# Editing a nanobody against an ArnR1-like winged helix-turn-helix protein

The target is an ArnR1-like winged helix-turn-helix domain-containing protein from Candidatus Thermoplasmatota.

Target sequence: MKKKRSKSRVVFDVLSIIAQEDKCTVSIILRRANVSYSVFKEIEENLKKKNLIEVKTNGGKSIYKITKDGKEFLKEWRKFKRLMELYGLEP

Starting nanobody, numbered sequentially along the chain: QVQLQESGGGLVQPGGSLRLSCAASGSISSMNALGWYRQAPGKQRELVAAIDSDDGAAYADSVKGRFTISRDNAKNTVYLQMNSLKPEDTAVYYCTAINNDLLSLYWGQGTQVTVSS

This is the structural model for those sequences.
Amino acid sequence: MKKKRSKSRVVFDVLSIIAQEDKCTVSIILRRANVSYSVFKEIEENLKKKNLIEVKTNGGKSIYKITKDGKEFLKEWRKFKRLMELYGLEP
Amino acid sequence: QVQLQESGGGLVQPGGSLRLSCAASGSISSMNALGWYRQAPGKQRELVAAIDSDDGAAYADSVKGRFTISRDNAKNTVYLQMNSLKPEDTAVYYCTAINNDLLSLYWGQGTQVTVSS
């Protein structure tokens, strides 16, 4: 049985995938971040509220993109994670 | 909203010590990580110390063994004890906090540290 990721790690993974994918869809996020739809919708709501992502819907298909604020947040979060992981710590 | 305010910077001779303080306007116990960045003239910001909610601490190689990050949750204050200071430690030091649940990153205004003979 694999160890369950922390909530913060799940959010980090979701945001990283959105930053990484050229045409990021819900199905890509669910698969790559290994999260349920309900967990993702909670994360999405918070990310949108903080203006870290934007969503464009065309023909019932949603495409997710990271914002400038989201890139900044992710950049600084990665610096914390990188340093702390060297010591076996997770933010 | 949490606001961070640094103090304790100043001019010190090589080999000297300084203790930086960072007062928060709200609870720091809920933060996933607190840290100290520094930025020297013409350089990018560098994260030099971080501490988690369990007081687990991490340091950049450039300051390991000389700097110590700590915190006092009751006073909502983060500290950076800087010992054996070198001229290359000269920078503006910024206190930071990250709350992953609120998806928020907070920055202080910065305090100048100058190490000069």
């Amino acid at each position: 049985m694999k160890k369950k990721r922390s909530k913060s790690r799940v959010v980090f993974d979701v945001l990283s995938i959105i930053a990484q994918e050229d045409k990021c869809t819900v199905s890509i996020i669910l698969r790559r971040a290994n999260v349920s739809y309900s967990v993702f919708k909670e994360i999405e709501e918070n990310l949108k509220k903080k203006n870290l992502i934007e969503v464009k819907t065309n023909g019932g298909k949603s495409i997710y993109k990271i914002t400038k604020d989201g890139k900044e947040f992710l950049k600084e979060w990665r610096k914390f994670k990188r340093l702390m992981e060297l010591y076996g710590l997770e933010p | 909203q949490v606001q961070l305010q640094e103090s304790g910077g100043g001019l010190v001779q090589p080999g000297g010590s300084l203790r930086l303080s960072c007062a928060a306007s709200g609870s720091i116990s809920s933060m996933n990580a607190l840290g100290w960045y520094r930025q020297a003239p013409g350089k990018q910001r560098e994260l030099v110390a971080a501490i988690d909610s369990d007081d687990g601490a991490a340091y950049a190689d450039s300051v390991k063994g000389r700097f110590t990050i700590s915190r006092d949750n009751a006073k909502n204050t983060v500290y950076l004890q800087m010992n054996s200071l070198k001229p290359e430690d000269t920078a503006v030091y910024y206190c930071t906090a990250i709350n992953n649940d609120l998806l928020s990153l907070y920055w202080g205004q910065g305090t100048q540290v100058t190490v000069s003979s």

All structures and binding effects here are computer predictions, not measurements.

## 1. What does A58N/D101G do to the starting design?

The pair is expected to hurt badly. In the binder's CDR2, A58 lies against target L83, M84 and Y87, while D101 in CDR3 has no lasting contact. After the edits, the model cannot place the binder reliably. Polar asparagine may suit that greasy patch poorly, or glycine may loosen CDR3; the two effects cannot be separated. The starting design remains the template, the best design so far, on which each step builds.

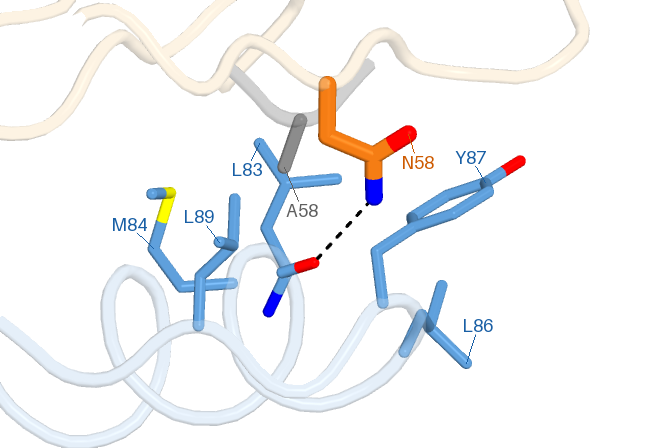
A58N near target L83, M84 and Y87, with the old side chain gray, the new one orange and target residues blue. In every panel, a dashed line is a polar contact in that particular model; the text counts only contacts that most of the models share.

## 2. How does A50Q fare in CDR2?

The predicted effect is strongly negative. Binder A50 rests against target F80 and M84, and with glutamine there is no dependable model of the complex. A longer, polar side chain probably fits badly where a methyl group meets these hydrophobic residues. Alanine stays.

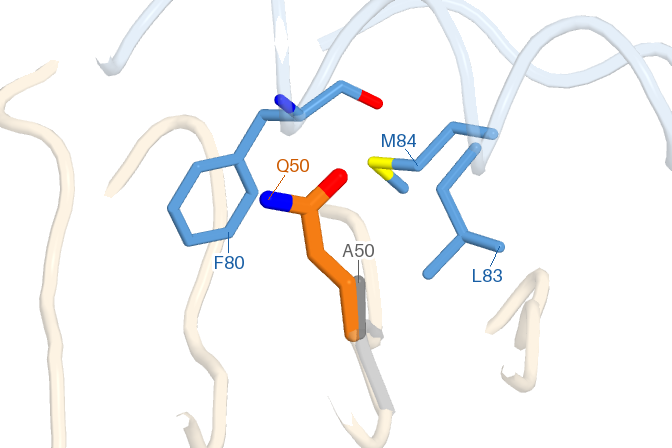
A50Q, laid onto the template's pose, beside target F80, L83 and M84.

## 3. What happens with Y59F?

The predicted effect is neutral. This CDR2 residue hydrogen-bonds to target Y87 through the backbone, and phenylalanine keeps that bond. The tyrosine hydroxyl therefore seems to add little. With no gain, the template keeps Y59.

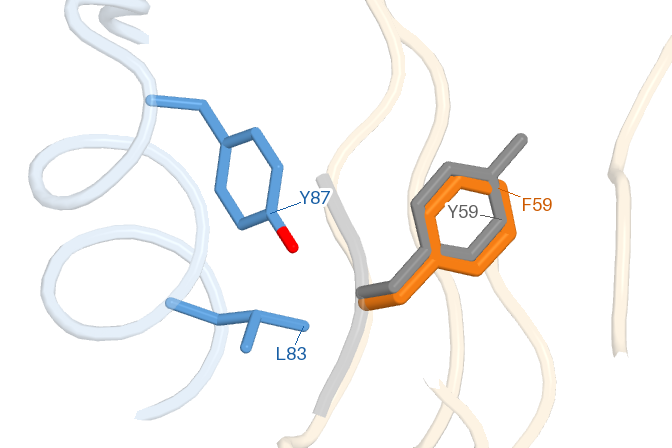
Y59F with target L83 and Y87.

## 4. What comes of N100Y/L102E in CDR3?

Together these edits are expected to help. Binder N100 touches target S8 and W77 and hydrogen-bonds to the backbone of P91. Tyrosine gives up that bond but lies against S8, W77 and P91. Binder L102 only grazes target K50, whereas E102 forms a backbone hydrogen bond with it. Elsewhere, binder T96 loses contact with target F80.

An aromatic ring beside tryptophan and an acid near lysine are both plausible gains, but neither is tested alone. Both edits enter the template.

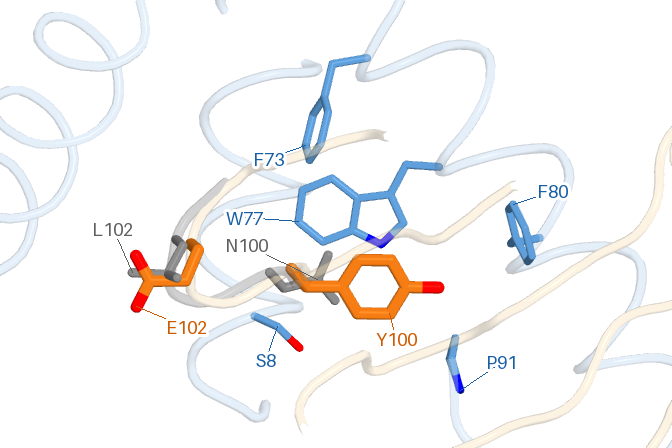
N100Y/L102E, with target S8, W77 and P91 among the residues drawn.

## 5. What does A58W do in CDR2?

It is expected to hurt. Tryptophan meets the same target residues as alanine does in this template, L83 and Y87. CDR3 gains contacts with target E72 and E76, but the framework suffers: binder Y37 loses its packing against target K79 and F80, and binder L47 loses target L83. The bulky ring may shift the binder off its seat. A58 is retained.

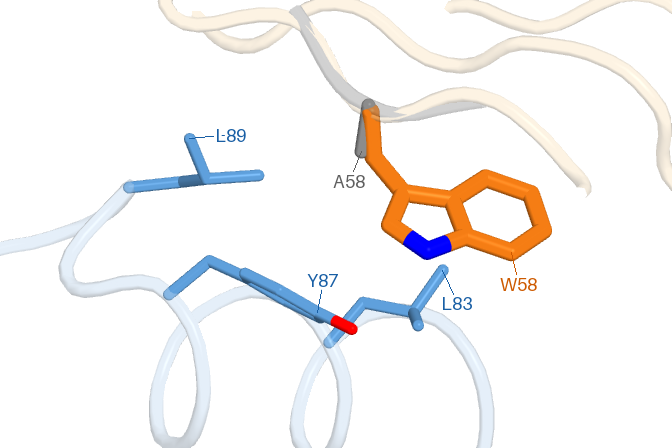
A58W near target L83, Y87 and L89, with the old binder laid onto the new pose.

## 6. How does I98V/Y100L compare with the template?

Predicted binding is about the same. In CDR3, the shorter V98 keeps target W77 and F80 but no longer reaches F73. L100 keeps target S8 and W77 but loses P91. Meanwhile binder T96 regains target F80, and binder L105 picks up target E72. These gains may offset the losses, and both new side chains remain hydrophobic. Neither edit is kept.

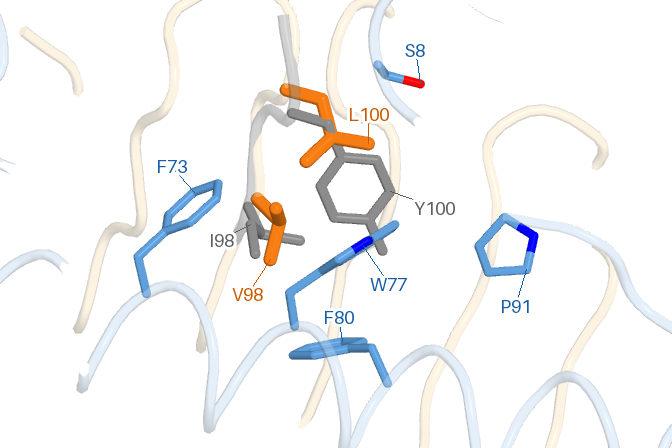
I98V/Y100L with target S8, F73, W77, F80 and P91.

## 7. What is the effect of G35D/S104N?

The predicted effect is sharply negative. In the template, G35 in CDR1 just brushes target F80, and S104 in CDR3 sits at the fringe of target K50 and F73. The variant yields no trustworthy binding arrangement. Crowding a charged aspartate beside F80 is a plausible cause, though S104N could also contribute. Both edits are dropped.

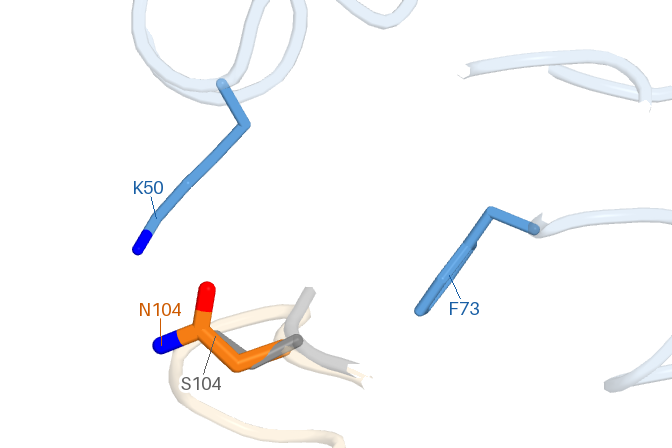
S104N, laid onto the template's pose, near target K50 and F73.

## 8. What does I98L do in CDR3?

It is expected to make little difference. Leucine covers the same aromatic target residues as isoleucine, F73, W77 and F80, and binder T96 again reaches F80. The two isomers are similar in size and hydrophobicity, which fits the even result. I98 stays for this step.

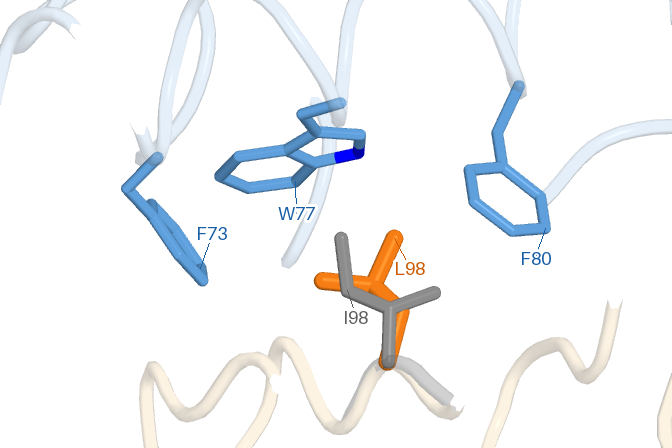
I98L against target F73, W77 and F80.

## 9. How does G56I/Y100L turn out?

This combination is expected to hurt. In CDR2, I56 makes firm contact with target L89, which glycine hardly reaches. L100 keeps target S8 and W77 but loses P91. Binder T96 gains target F80, yet binder Y37 stops packing against target E76 and F80, and binder Y59 stops packing against target Y87.

Y100L is tolerated alongside I98V in step 6, so suspicion falls on replacing the flexible glycine, although that edit is not isolated. The template is unchanged.

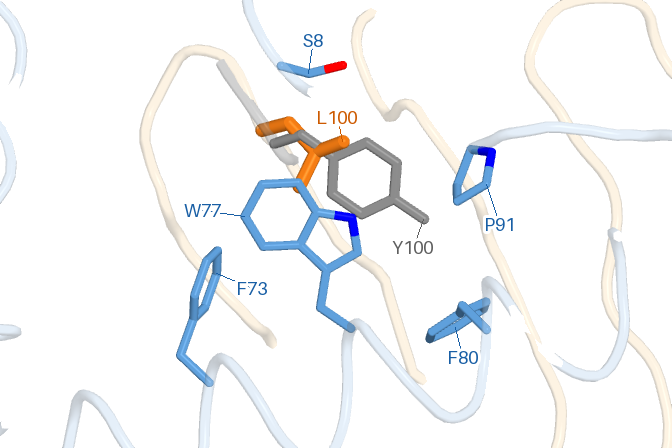
Y100L with target S8, W77 and P91 and their neighbors.

## 10. What does S104E bring to CDR3?

Its predicted effect is negligible. Serine is only marginally in touch with target K50 and F73, while glutamate forms a salt bridge with K50. Binder T96 also gains target F80. A salt bridge at the edge of an interface may barely repay the cost of shedding water, which could explain the result. The edit is not carried forward.

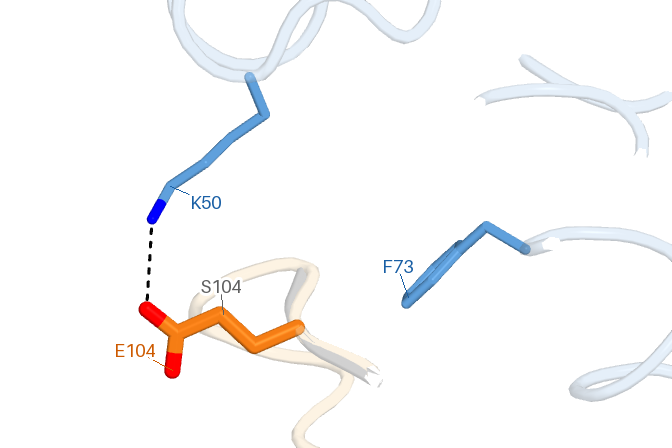
S104E beside target K50 and F73.

## 11. How does A33Y fare in CDR1?

The predicted effect is positive. In the template, alanine touches only target F80. Tyrosine extends across F80, K81, M84 and E90 and hydrogen-bonds to E90. Binder T96 and L105 gain target F80 and E72 respectively, while binder E102 loses its bond to target K50. The ring appears to fill unused space and bring its hydroxyl to an acidic partner. Y33 joins the template.

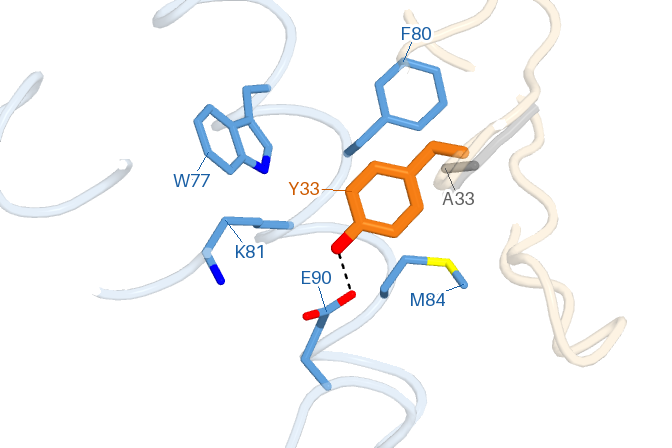
A33Y among target F80, K81, M84 and E90.

## 12. What happens when Y33F follows?

The edit is expected to hurt. Phenylalanine still lies against target F80, M84 and E90, but the hydrogen bond to E90 and the contact with K81 disappear. Because only the hydroxyl is removed, this suggests that it matters at position 33, unlike at position 59. Tyrosine stays.

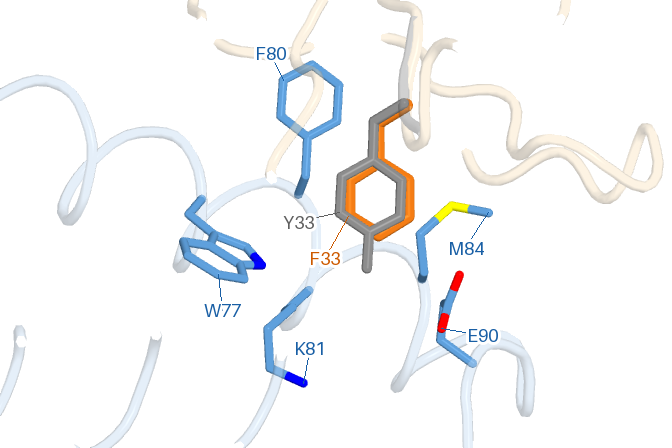
Y33F with target F80, K81, M84 and E90.

## 13. What is the result of L34V in CDR1?

No real change in binding is predicted. Leucine and valine both make only glancing contact with target F80, so this position seems to contribute little directly. Framework K64 of the binder loses its contact with target Y87, at no evident cost. The template keeps L34.

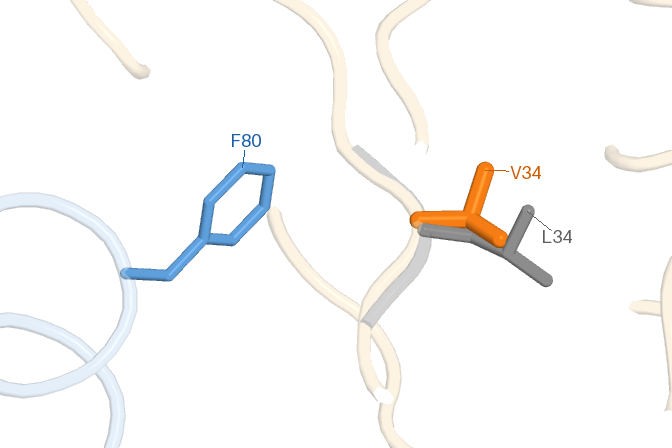
L34V near target F80.

## 14. What does T96H/Y100N do in CDR3?

The predicted effect is negative. Histidine keeps threonine's contact with target F80 and adds a hydrogen bond to target E76. Returning position 100 to asparagine keeps target W77 but loses S8. Binder E102 recovers its bond to target K50, but the hydrogen bonds from binder Y33 to target E90 and binder W107 to target E72 vanish, as does binder Y37's packing against E76.

The new bonds apparently fail to cover these losses, and either edit could be responsible. Neither is adopted.

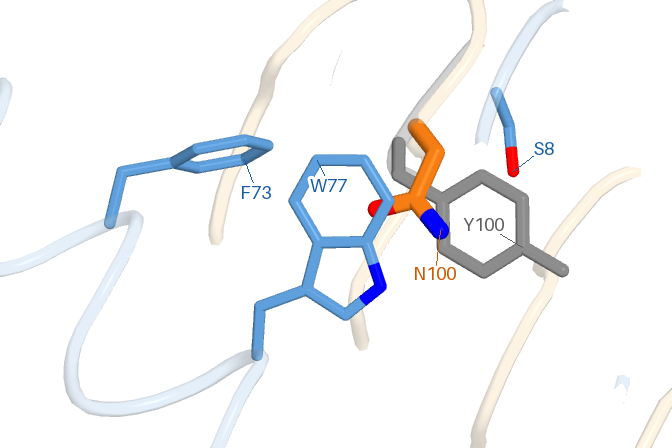
Y100N beside target S8, F73 and W77.

## 15. How does I98L fare with Y33 in place?

This time it is expected to help. Isoleucine and leucine both contact target F73, E76, W77 and F80, so the contacts do not explain the gain. Since step 8 the template has acquired Y33, which also leans on F80 and may subtly alter which shape fits best. L98 is carried forward.

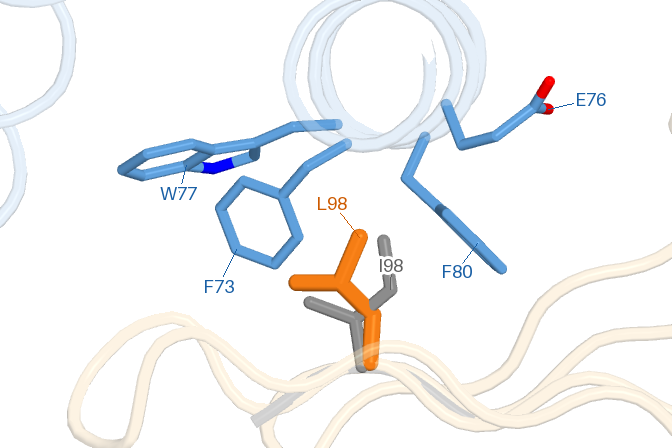
I98L with target F73, E76, W77 and F80.

## 16. What comes of A57M in CDR2?

It is expected neither to help nor to hurt. Like alanine, methionine only skims target Y87 and L89. The extra hydrophobic length seems to find nothing to settle against, and A57 remains.

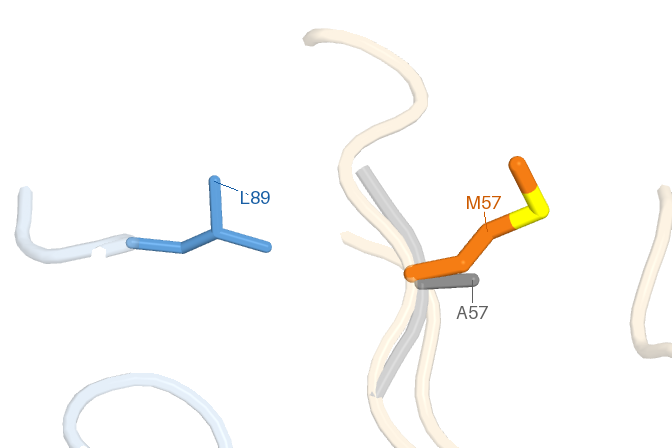
A57M near target L89.

## 17. How does L105I compare in CDR3?

The predicted effect is roughly nil. Isoleucine keeps target F73 and E76 but loses E72. Binder L98 also loses target E76, and binder W107 loses its hydrogen bond to target E72. Those contacts may be secondary as long as a hydrophobic side chain still covers F73. Leucine is retained.

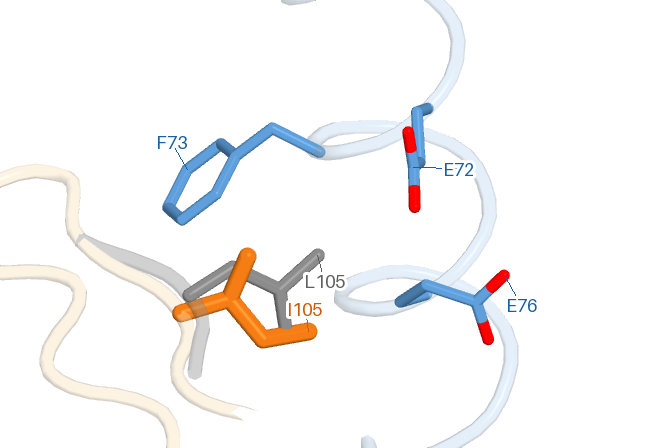
L105I beside target E72, F73 and E76.

## 18. What is the effect of A58V/Y100K?

The pair is expected to hurt. In CDR2, valine keeps alanine's contacts with target L83, M84 and Y87 and adds L89. In CDR3, lysine touches target S8 and W77, as tyrosine does. However, binder Y37 loses target F80, as it does with A58W. Extra bulk at 58 may displace the framework, or lysine may be a poorer partner for W77; this step cannot tell which. Both edits are discarded.

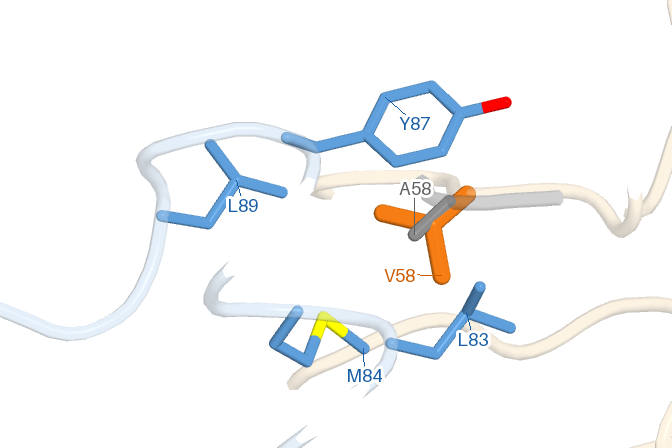
A58V among target L83, M84, Y87 and L89.

## What does this target want from a binder?

The best design overall is the template from step 15, carrying A33Y/I98L/N100Y/L102E. Its modelled interface is confident, and it is predicted to bind far better than the starting design.

Final sequence: QVQLQESGGGLVQPGGSLRLSCAASGSISSMNYLGWYRQAPGKQRELVAAIDSDDGAAYADSVKGRFTISRDNAKNTVYLQMNSLKPEDTAVYYCTALNYDELSLYWGQGTQVTVSS

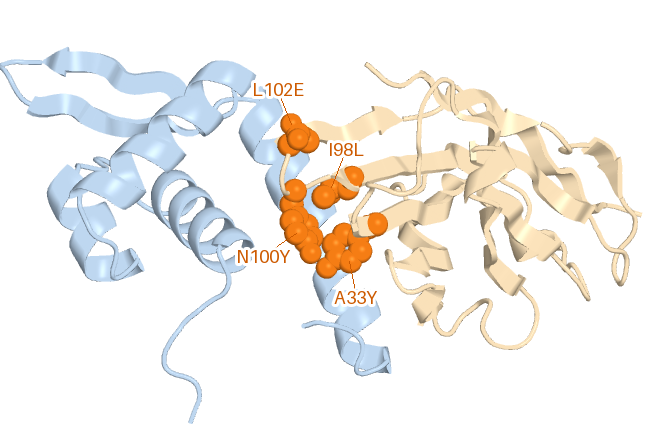
The final complex, with the target pale blue, the binder pale orange and the side chains that differ from the start as orange spheres.

The predictions favor hydrophobic coverage of target F73, W77, F80, L83, M84 and Y87. Binder L98 lies across the aromatic cluster, with L103 and L105 also covering F73. Y100 meets W77, although leucine is tolerated there alongside I98V. Framework Y37 and L47 of the binder hold the region around F80, and the steps that lose Y37's contact with F80 all fare worse.

Among polar contacts, the best supported is the bond from binder Y33 to target E90, where tyrosine is favored over both alanine and phenylalanine. Binder Y37 and W107 also bond to target E76 and E72, and binder E102 makes a backbone bond with target K50, though its own contribution is unresolved.

The predictions favor keeping alanine at binder positions 50 and 58, and argue against glutamine at 50 or tryptophan at 58. Keeping G35 and G56 also looks prudent, though the evidence comes from paired edits. An added contact is not enough in itself: a salt bridge from position 104 brings no predicted gain, and new contacts elsewhere tend to disappoint when established ones are lost.